User: The target is a phage tail assembly protein from Bacillales: MKIEKQNAEEQTLNQNQEKEIVNEVLVQVGENETENKNPEIIIVPIKRPIDFDGTFLNEVKLDFTQMTGTQILKIDAELRAMGTGFDDLWNQTVILKLMSRASGLLEEDLKRLHGADYLEVAFRTRNFFIQW

The starting nanobody is: QVQLVESGGGVVQPGRSLRLSCAASGFTVGYIAMGWYRQAPGKQRELVASILGIGGRTNYADSVKGRFTISRDNSKNTMYLQMNSLKPEDTAVYYCAKGFGDDDDFAAYWGQGTQVTVSS

This is the structural model for those sequences.
């Protein structure tokens, strides 16, 4: 949210009250923005949540901060065991494995997402690596 | 940020029970792969129990199967390890961990550990 500065015409006393209100809003926005400012952490809202025994998945948090070359090589090894390879970031199996590791969700649970939600998570995962 | 804080360790006699807790913040335990590991002095850290995915499927090391129970409480964002019929061989530092999606030995985040000592 961008805060637009708007000059109050002439009320100097009310200016202090407006600064206090703006400061309180900025503090709350700052706390939320702090959670979202790490470019290695992406929160993807889920529009059609999955219901498993009363647990709803309303968002997928992609956390790339711990994804090192070791993790990439482990994914490559899994793909080779399946008879394929780490071809490119458009390969849906590659992206599924990346988003599973970044989110901590099982591949089988991710596959249960509504297709549009799945593709959004996959798109955000791919774009992280392409634009890094 | 992801934080994992273990509690509930202590010194107990053989045959007794302890319940370990892992309070989590920075993510929701209810759909993330998590587990308990332990490390005895001079040994490598080993997986004790895991709870996986939204369905909450559990796995146990053979050495604790039937004695230990892993569970989680989503309303408290906490994972538990109920340890019954404790043996001296269960003496170790116990760590909770947040894993990498599918069941893999490689955990992303660890707690600081809680000591469990089983001795007369």

How does it sit?

Reply: All structures and binding effects here are computed, with no binder made or assayed. Numbering is sequential along each chain, not by an antibody scheme.

In CDR1, Tyr31, Ile32 and Ala33 lie along the target's Gly104–Leu105 loop. CDR2 meets target Phe52, Leu106, Glu108 and Asp109. In CDR3, Phe100 rests against target Gln66, Gln71 and Arg101, while Tyr109 hydrogen-bonds to target Asp63 and Thr65.

User: What do the binder swaps Ile32→Tyr, Gly53→Lys and Asp102→Tyr do?

Reply: Together they are predicted to be harmful. All three enlarge side chains near the target's Gly104–Leu106 loop, so crowding is plausible, but no reliable pose emerges and no single swap can be blamed.

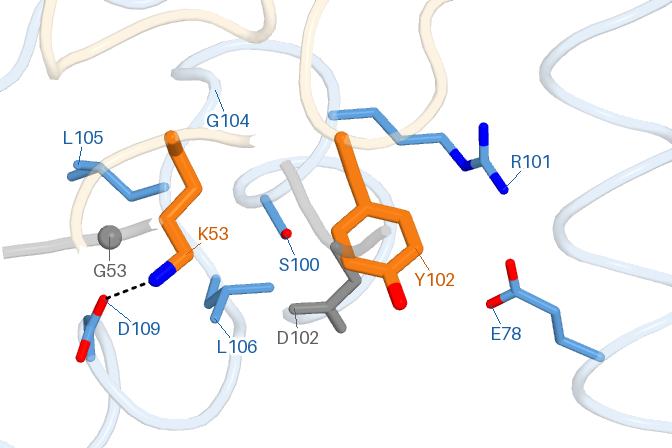
Asp102→Tyr and Gly53→Lys near target Leu106 and Asp109, with old side chains gray, new ones orange and target residues blue. The close-ups each come from a single predicted structure, whose polar contacts are dashed; the text follows the consensus of the predictions, so the two can differ.

User: And Ile32→Thr?

Reply: The predicted effect is positive. Threonine keeps isoleucine's contact with target Gly104, and a smaller, polar side chain may suit that stretch of backbone. Elsewhere, binder Tyr109 gains packing against target Asp63, while binder Phe106 leaves target Gln71. This variant becomes the parent sequence, on which further swaps are made.

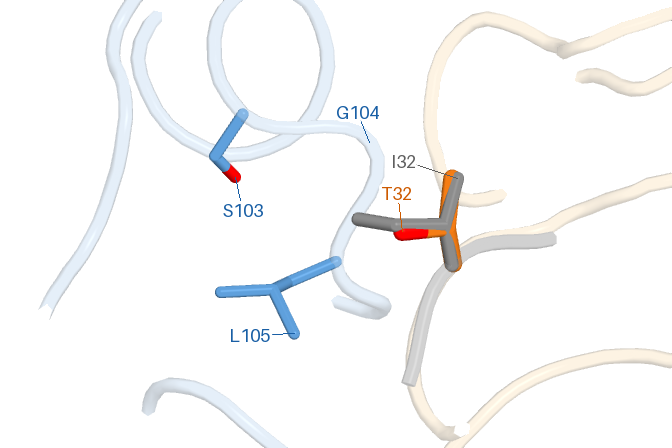
Ile32→Thr beside target Ser103, Gly104 and Leu105.

User: What about Thr32→Ile, Phe100→Leu and Asp103→Glu?

Reply: This set is predicted to be very harmful. It undoes the threonine swap, removes the ring lying against target Gln66, Gln71 and Arg101, and lengthens an acid that forms salt bridges with target Lys74 and Arg101. The variant's placement is uncertain, as is each swap's share.

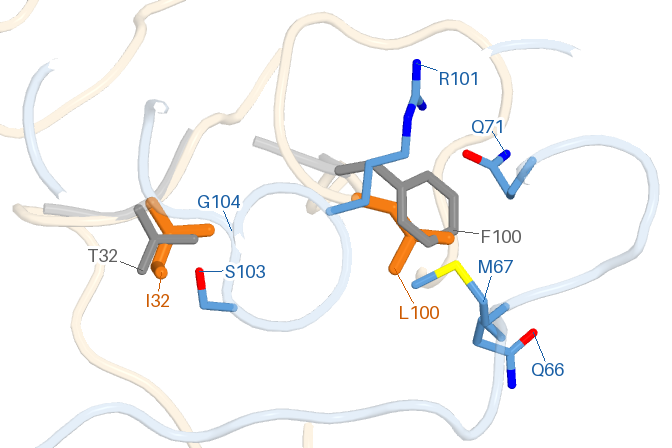
Phe100→Leu and Thr32→Ile with target Gln66, Gln71, Arg101 and Gly104.

User: How does Gly101→Leu fare?

Reply: Its predicted effect is negative. Glycine skims target Ser100 and the neighboring loop, whereas leucine finds no lasting contact. Binder Asp102 gains a salt bridge to target Arg101 but loses its packing against Leu106 and its bond to Glu107's backbone, and binder Thr32 leaves target Gly104. The added bulk may shift CDR3.

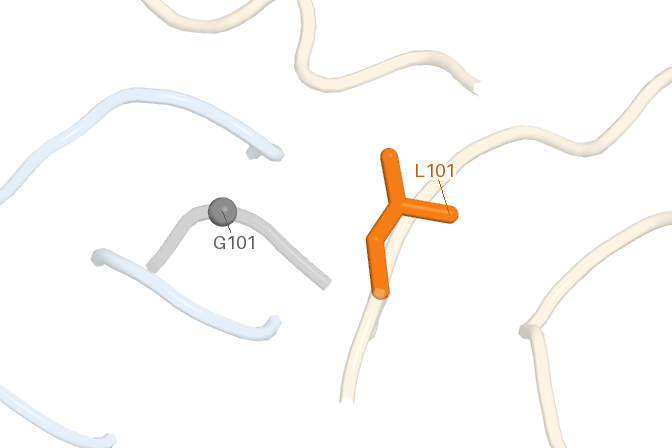
Gly101→Leu, with the old binder laid onto the new pose.

User: What happens with Tyr31→Lys?

Reply: It is predicted to be very harmful. Tyrosine covers a hydrophobic patch of target Phe52, Leu57 and Leu105. A charged lysine probably suits that patch poorly, though there is no dependable pose to confirm it.

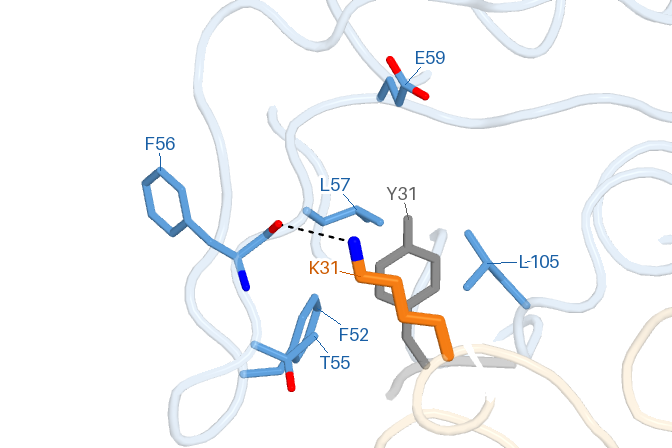
Tyr31→Lys near target Phe52, Leu57 and Leu105.

User: And Tyr31→Ser, Ile54→Leu and Phe106→Gly together?

Reply: The predicted effect is strongly negative. Two rings disappear, one from the hydrophobic patch and one from target Lys74, while the side chain against target Phe52 and Asp109 changes shape. The binder cannot be placed with confidence, and the effects cannot be separated.

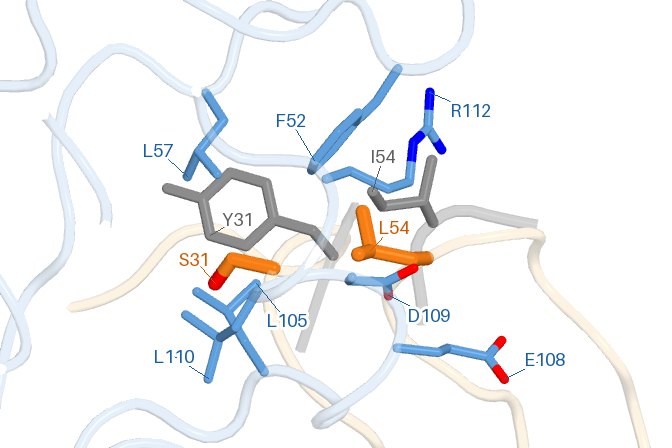
Ile54→Leu and Tyr31→Ser, laid onto the parent's pose, near target Phe52, Leu105 and Asp109.

User: What about Phe106→Val?

Reply: That is predicted to be harmful. Phenylalanine lies against target Lys74, and valine may be too short to replace it, although the new arrangement is unresolved.

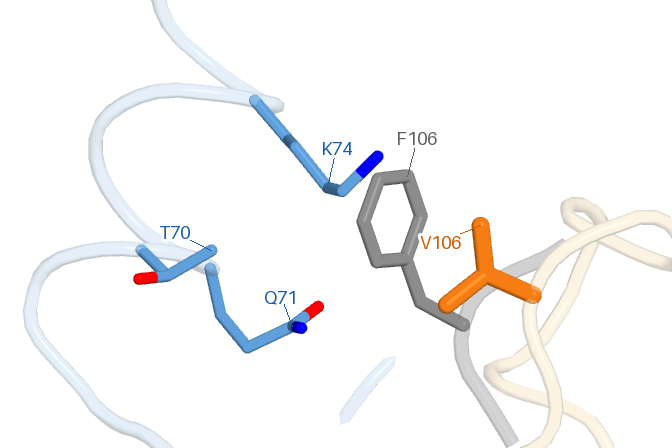
Phe106→Val with target Thr70, Gln71 and Lys74.

User: And Tyr31→Leu?

Reply: The predicted effect is negative, though less so than with lysine. No trustworthy pose results, which suggests that hydrophobicity alone cannot reproduce tyrosine's fit against target Phe52, Leu57 and Leu105.

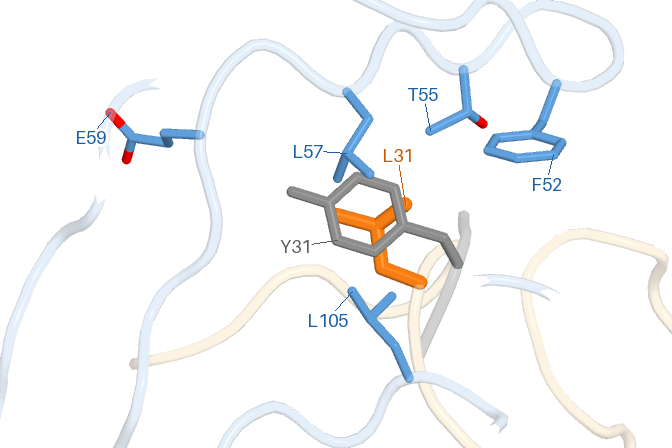
Tyr31→Leu beside target Phe52, Leu57 and Leu105.

User: What does Asp102→Phe do?

Reply: It is predicted to be very harmful. Aspartate touches target Leu106 and hydrogen-bonds to Glu107's backbone, despite that residue's like charge. Phenylalanine removes the repulsion but cannot make the bond. Its pose is uncertain, but the bond or the compact size seems to matter more.

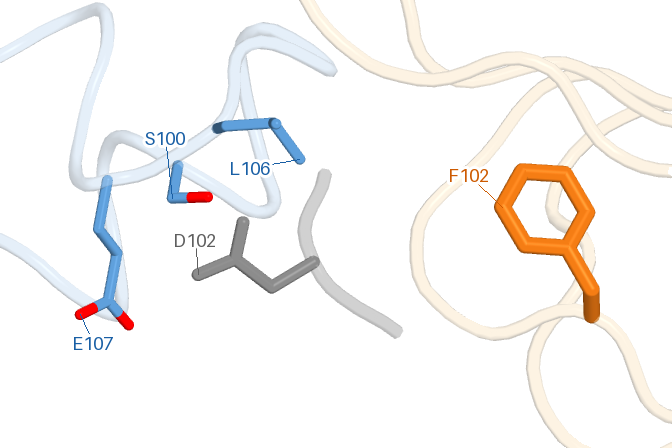
Asp102→Phe, laid onto the parent's pose, near target Ser100, Leu106 and Glu107.

User: How about Phe100→Thr?

Reply: A negative effect is predicted. The broad ring spans target Gln66, Gln71 and Arg101, which threonine probably cannot do, and the variant has no well-defined placement.

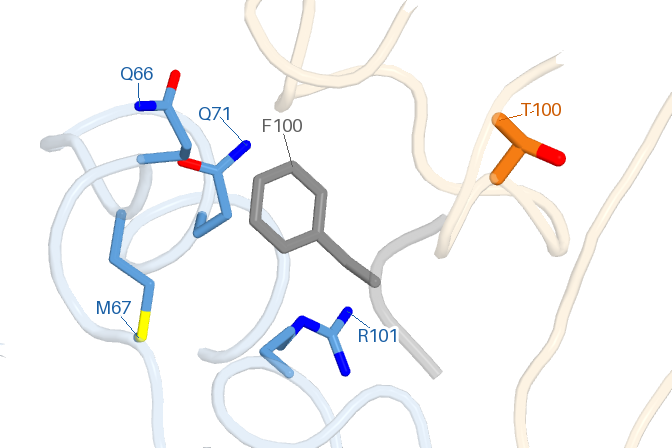
Phe100→Thr, laid onto the parent's pose, with target Gln66, Gln71 and Arg101.

User: What about Tyr31→Gly, Leu52→Arg and Ile54→Leu?

Reply: Together they are predicted to be very helpful. Gly31 only grazes the target, and Arg52 keeps leucine's contact with target Leu106. Leu54 retains the contacts with target Phe52 and Asp109 and adds packing and a backbone hydrogen bond to Thr55. Binder Asp103 loses its salt bridge to target Arg101.

Removing tyrosine may let CDR2 settle closer, but no swap is isolated, and Leu54 also appears in an unfavorable set above. All three carry into the new parent sequence.

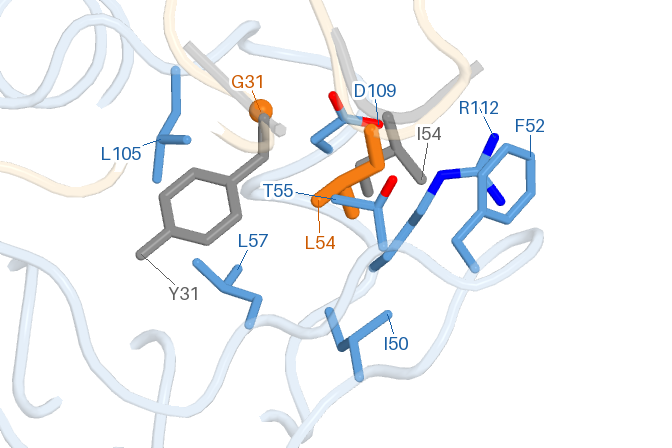
Ile54→Leu and Tyr31→Gly near target Phe52, Thr55 and Asp109.

User: And Asp103→Pro?

Reply: The predicted effect is strongly negative. Aspartate's salt bridge to target Lys74 vanishes, and proline makes no stable contact. Binder Asp102 also loses its hold on target Leu106 and Glu107, suggesting that proline's constrained backbone reshapes CDR3.

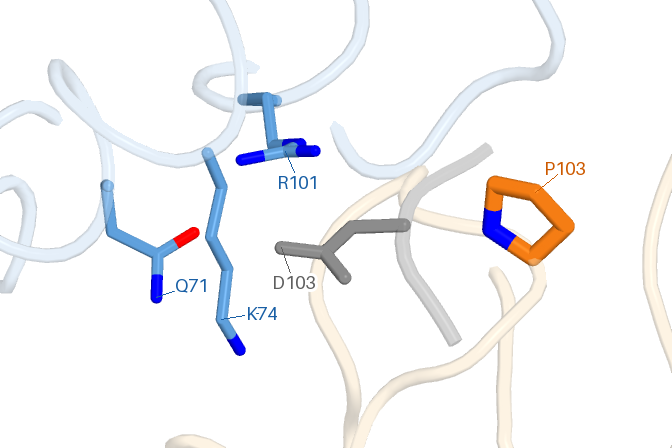
Asp103→Pro with target Gln71, Lys74 and Arg101.

User: How do Arg52→Ser, Phe100→Leu and Asp102→Gly fare?

Reply: They are predicted to be very harmful as a group. They trim side chains that meet target Leu106, Gln66, Gln71 and Arg101, and remove the carboxylate bonded to target Ser100 and Glu107. Cumulative loss of contact is plausible, though no clear pose shows it.

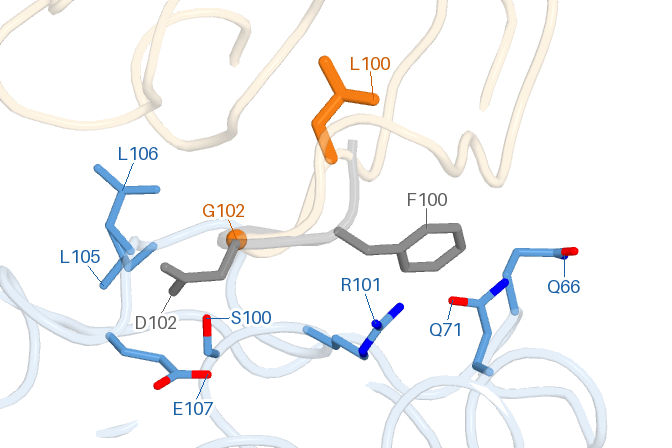
Phe100→Leu and Asp102→Gly near target Gln66, Ser100 and Glu107.

User: What about Gly30→Tyr, Leu54→Trp and Lys98→Arg?

Reply: A large negative effect is predicted. Binder Gly30 and Lys98 hardly reach the target, while Leu54 fits against target Phe52, Thr55 and Asp109. Two big rings may overcrowd that area, but without a settled pose the cause stays open.

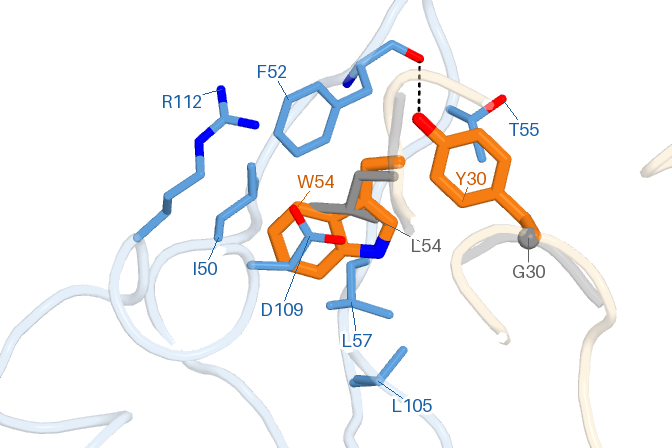
Leu54→Trp and Gly30→Tyr beside target Phe52, Thr55 and Asp109.

User: And Gly99→Leu?

Reply: This swap is predicted to be helpful and joins the parent sequence. Both residues merely brush target Gly104, so direct contact does not explain the gain. Binder Asp103 trades packing against target Lys74 for a hydrogen bond to Gln71, perhaps reflecting a small CDR3 adjustment.

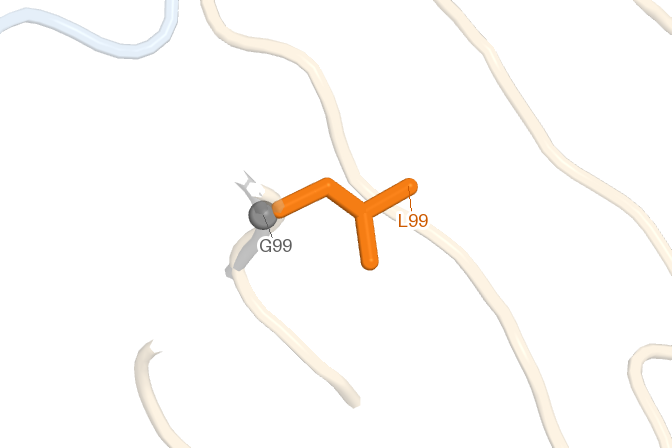
The binder's Gly99→Leu swap in close-up.

User: Which design ranks highest overall?

Reply: The one carrying Tyr31→Gly, Ile32→Thr, Leu52→Arg, Ile54→Leu and Gly99→Leu, whose predicted binding is far better than the start's: QVQLVESGGGVVQPGRSLRLSCAASGFTVGGTAMGWYRQAPGKQRELVASIRGLGGRTNYADSVKGRFTISRDNSKNTMYLQMNSLKPEDTAVYYCAKLFGDDDDFAAYWGQGTQVTVSS

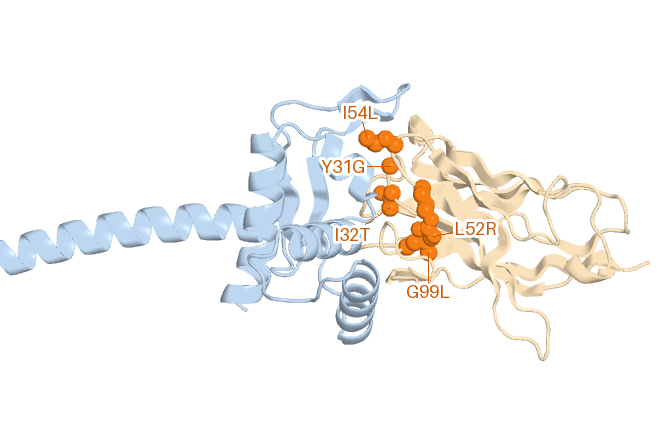
The final complex, with the target pale blue, the binder pale orange and changed side chains as orange spheres.

User: What does this target want from a binder?

Reply: In CDR3, the predictions favor aromatic rings at 100, against target Gln66, Gln71 and Arg101, and at 106, beside the target's Thr70–Lys74 helix. They favor aspartate at 102, bonding to target Ser100 and Glu107's backbone, and at 103, pairing with target Lys74. Leucine suits 99, and glycine suits 101.

In CDR1 and CDR2, they favor a small, polar Thr32 against target Gly104, and Gly31, Arg52 and Leu54 as a set, with the leucine against target Phe52 and Thr55. Binder Gly26, Ala33 and Tyr109 supply hydrogen bonds in both the starting and final designs, though no variant probes them.

The predictions argue against bulk at binder positions 101 and 102, proline at 103, smaller side chains at 100 or 106, and lysine or leucine as a lone replacement for Tyr31.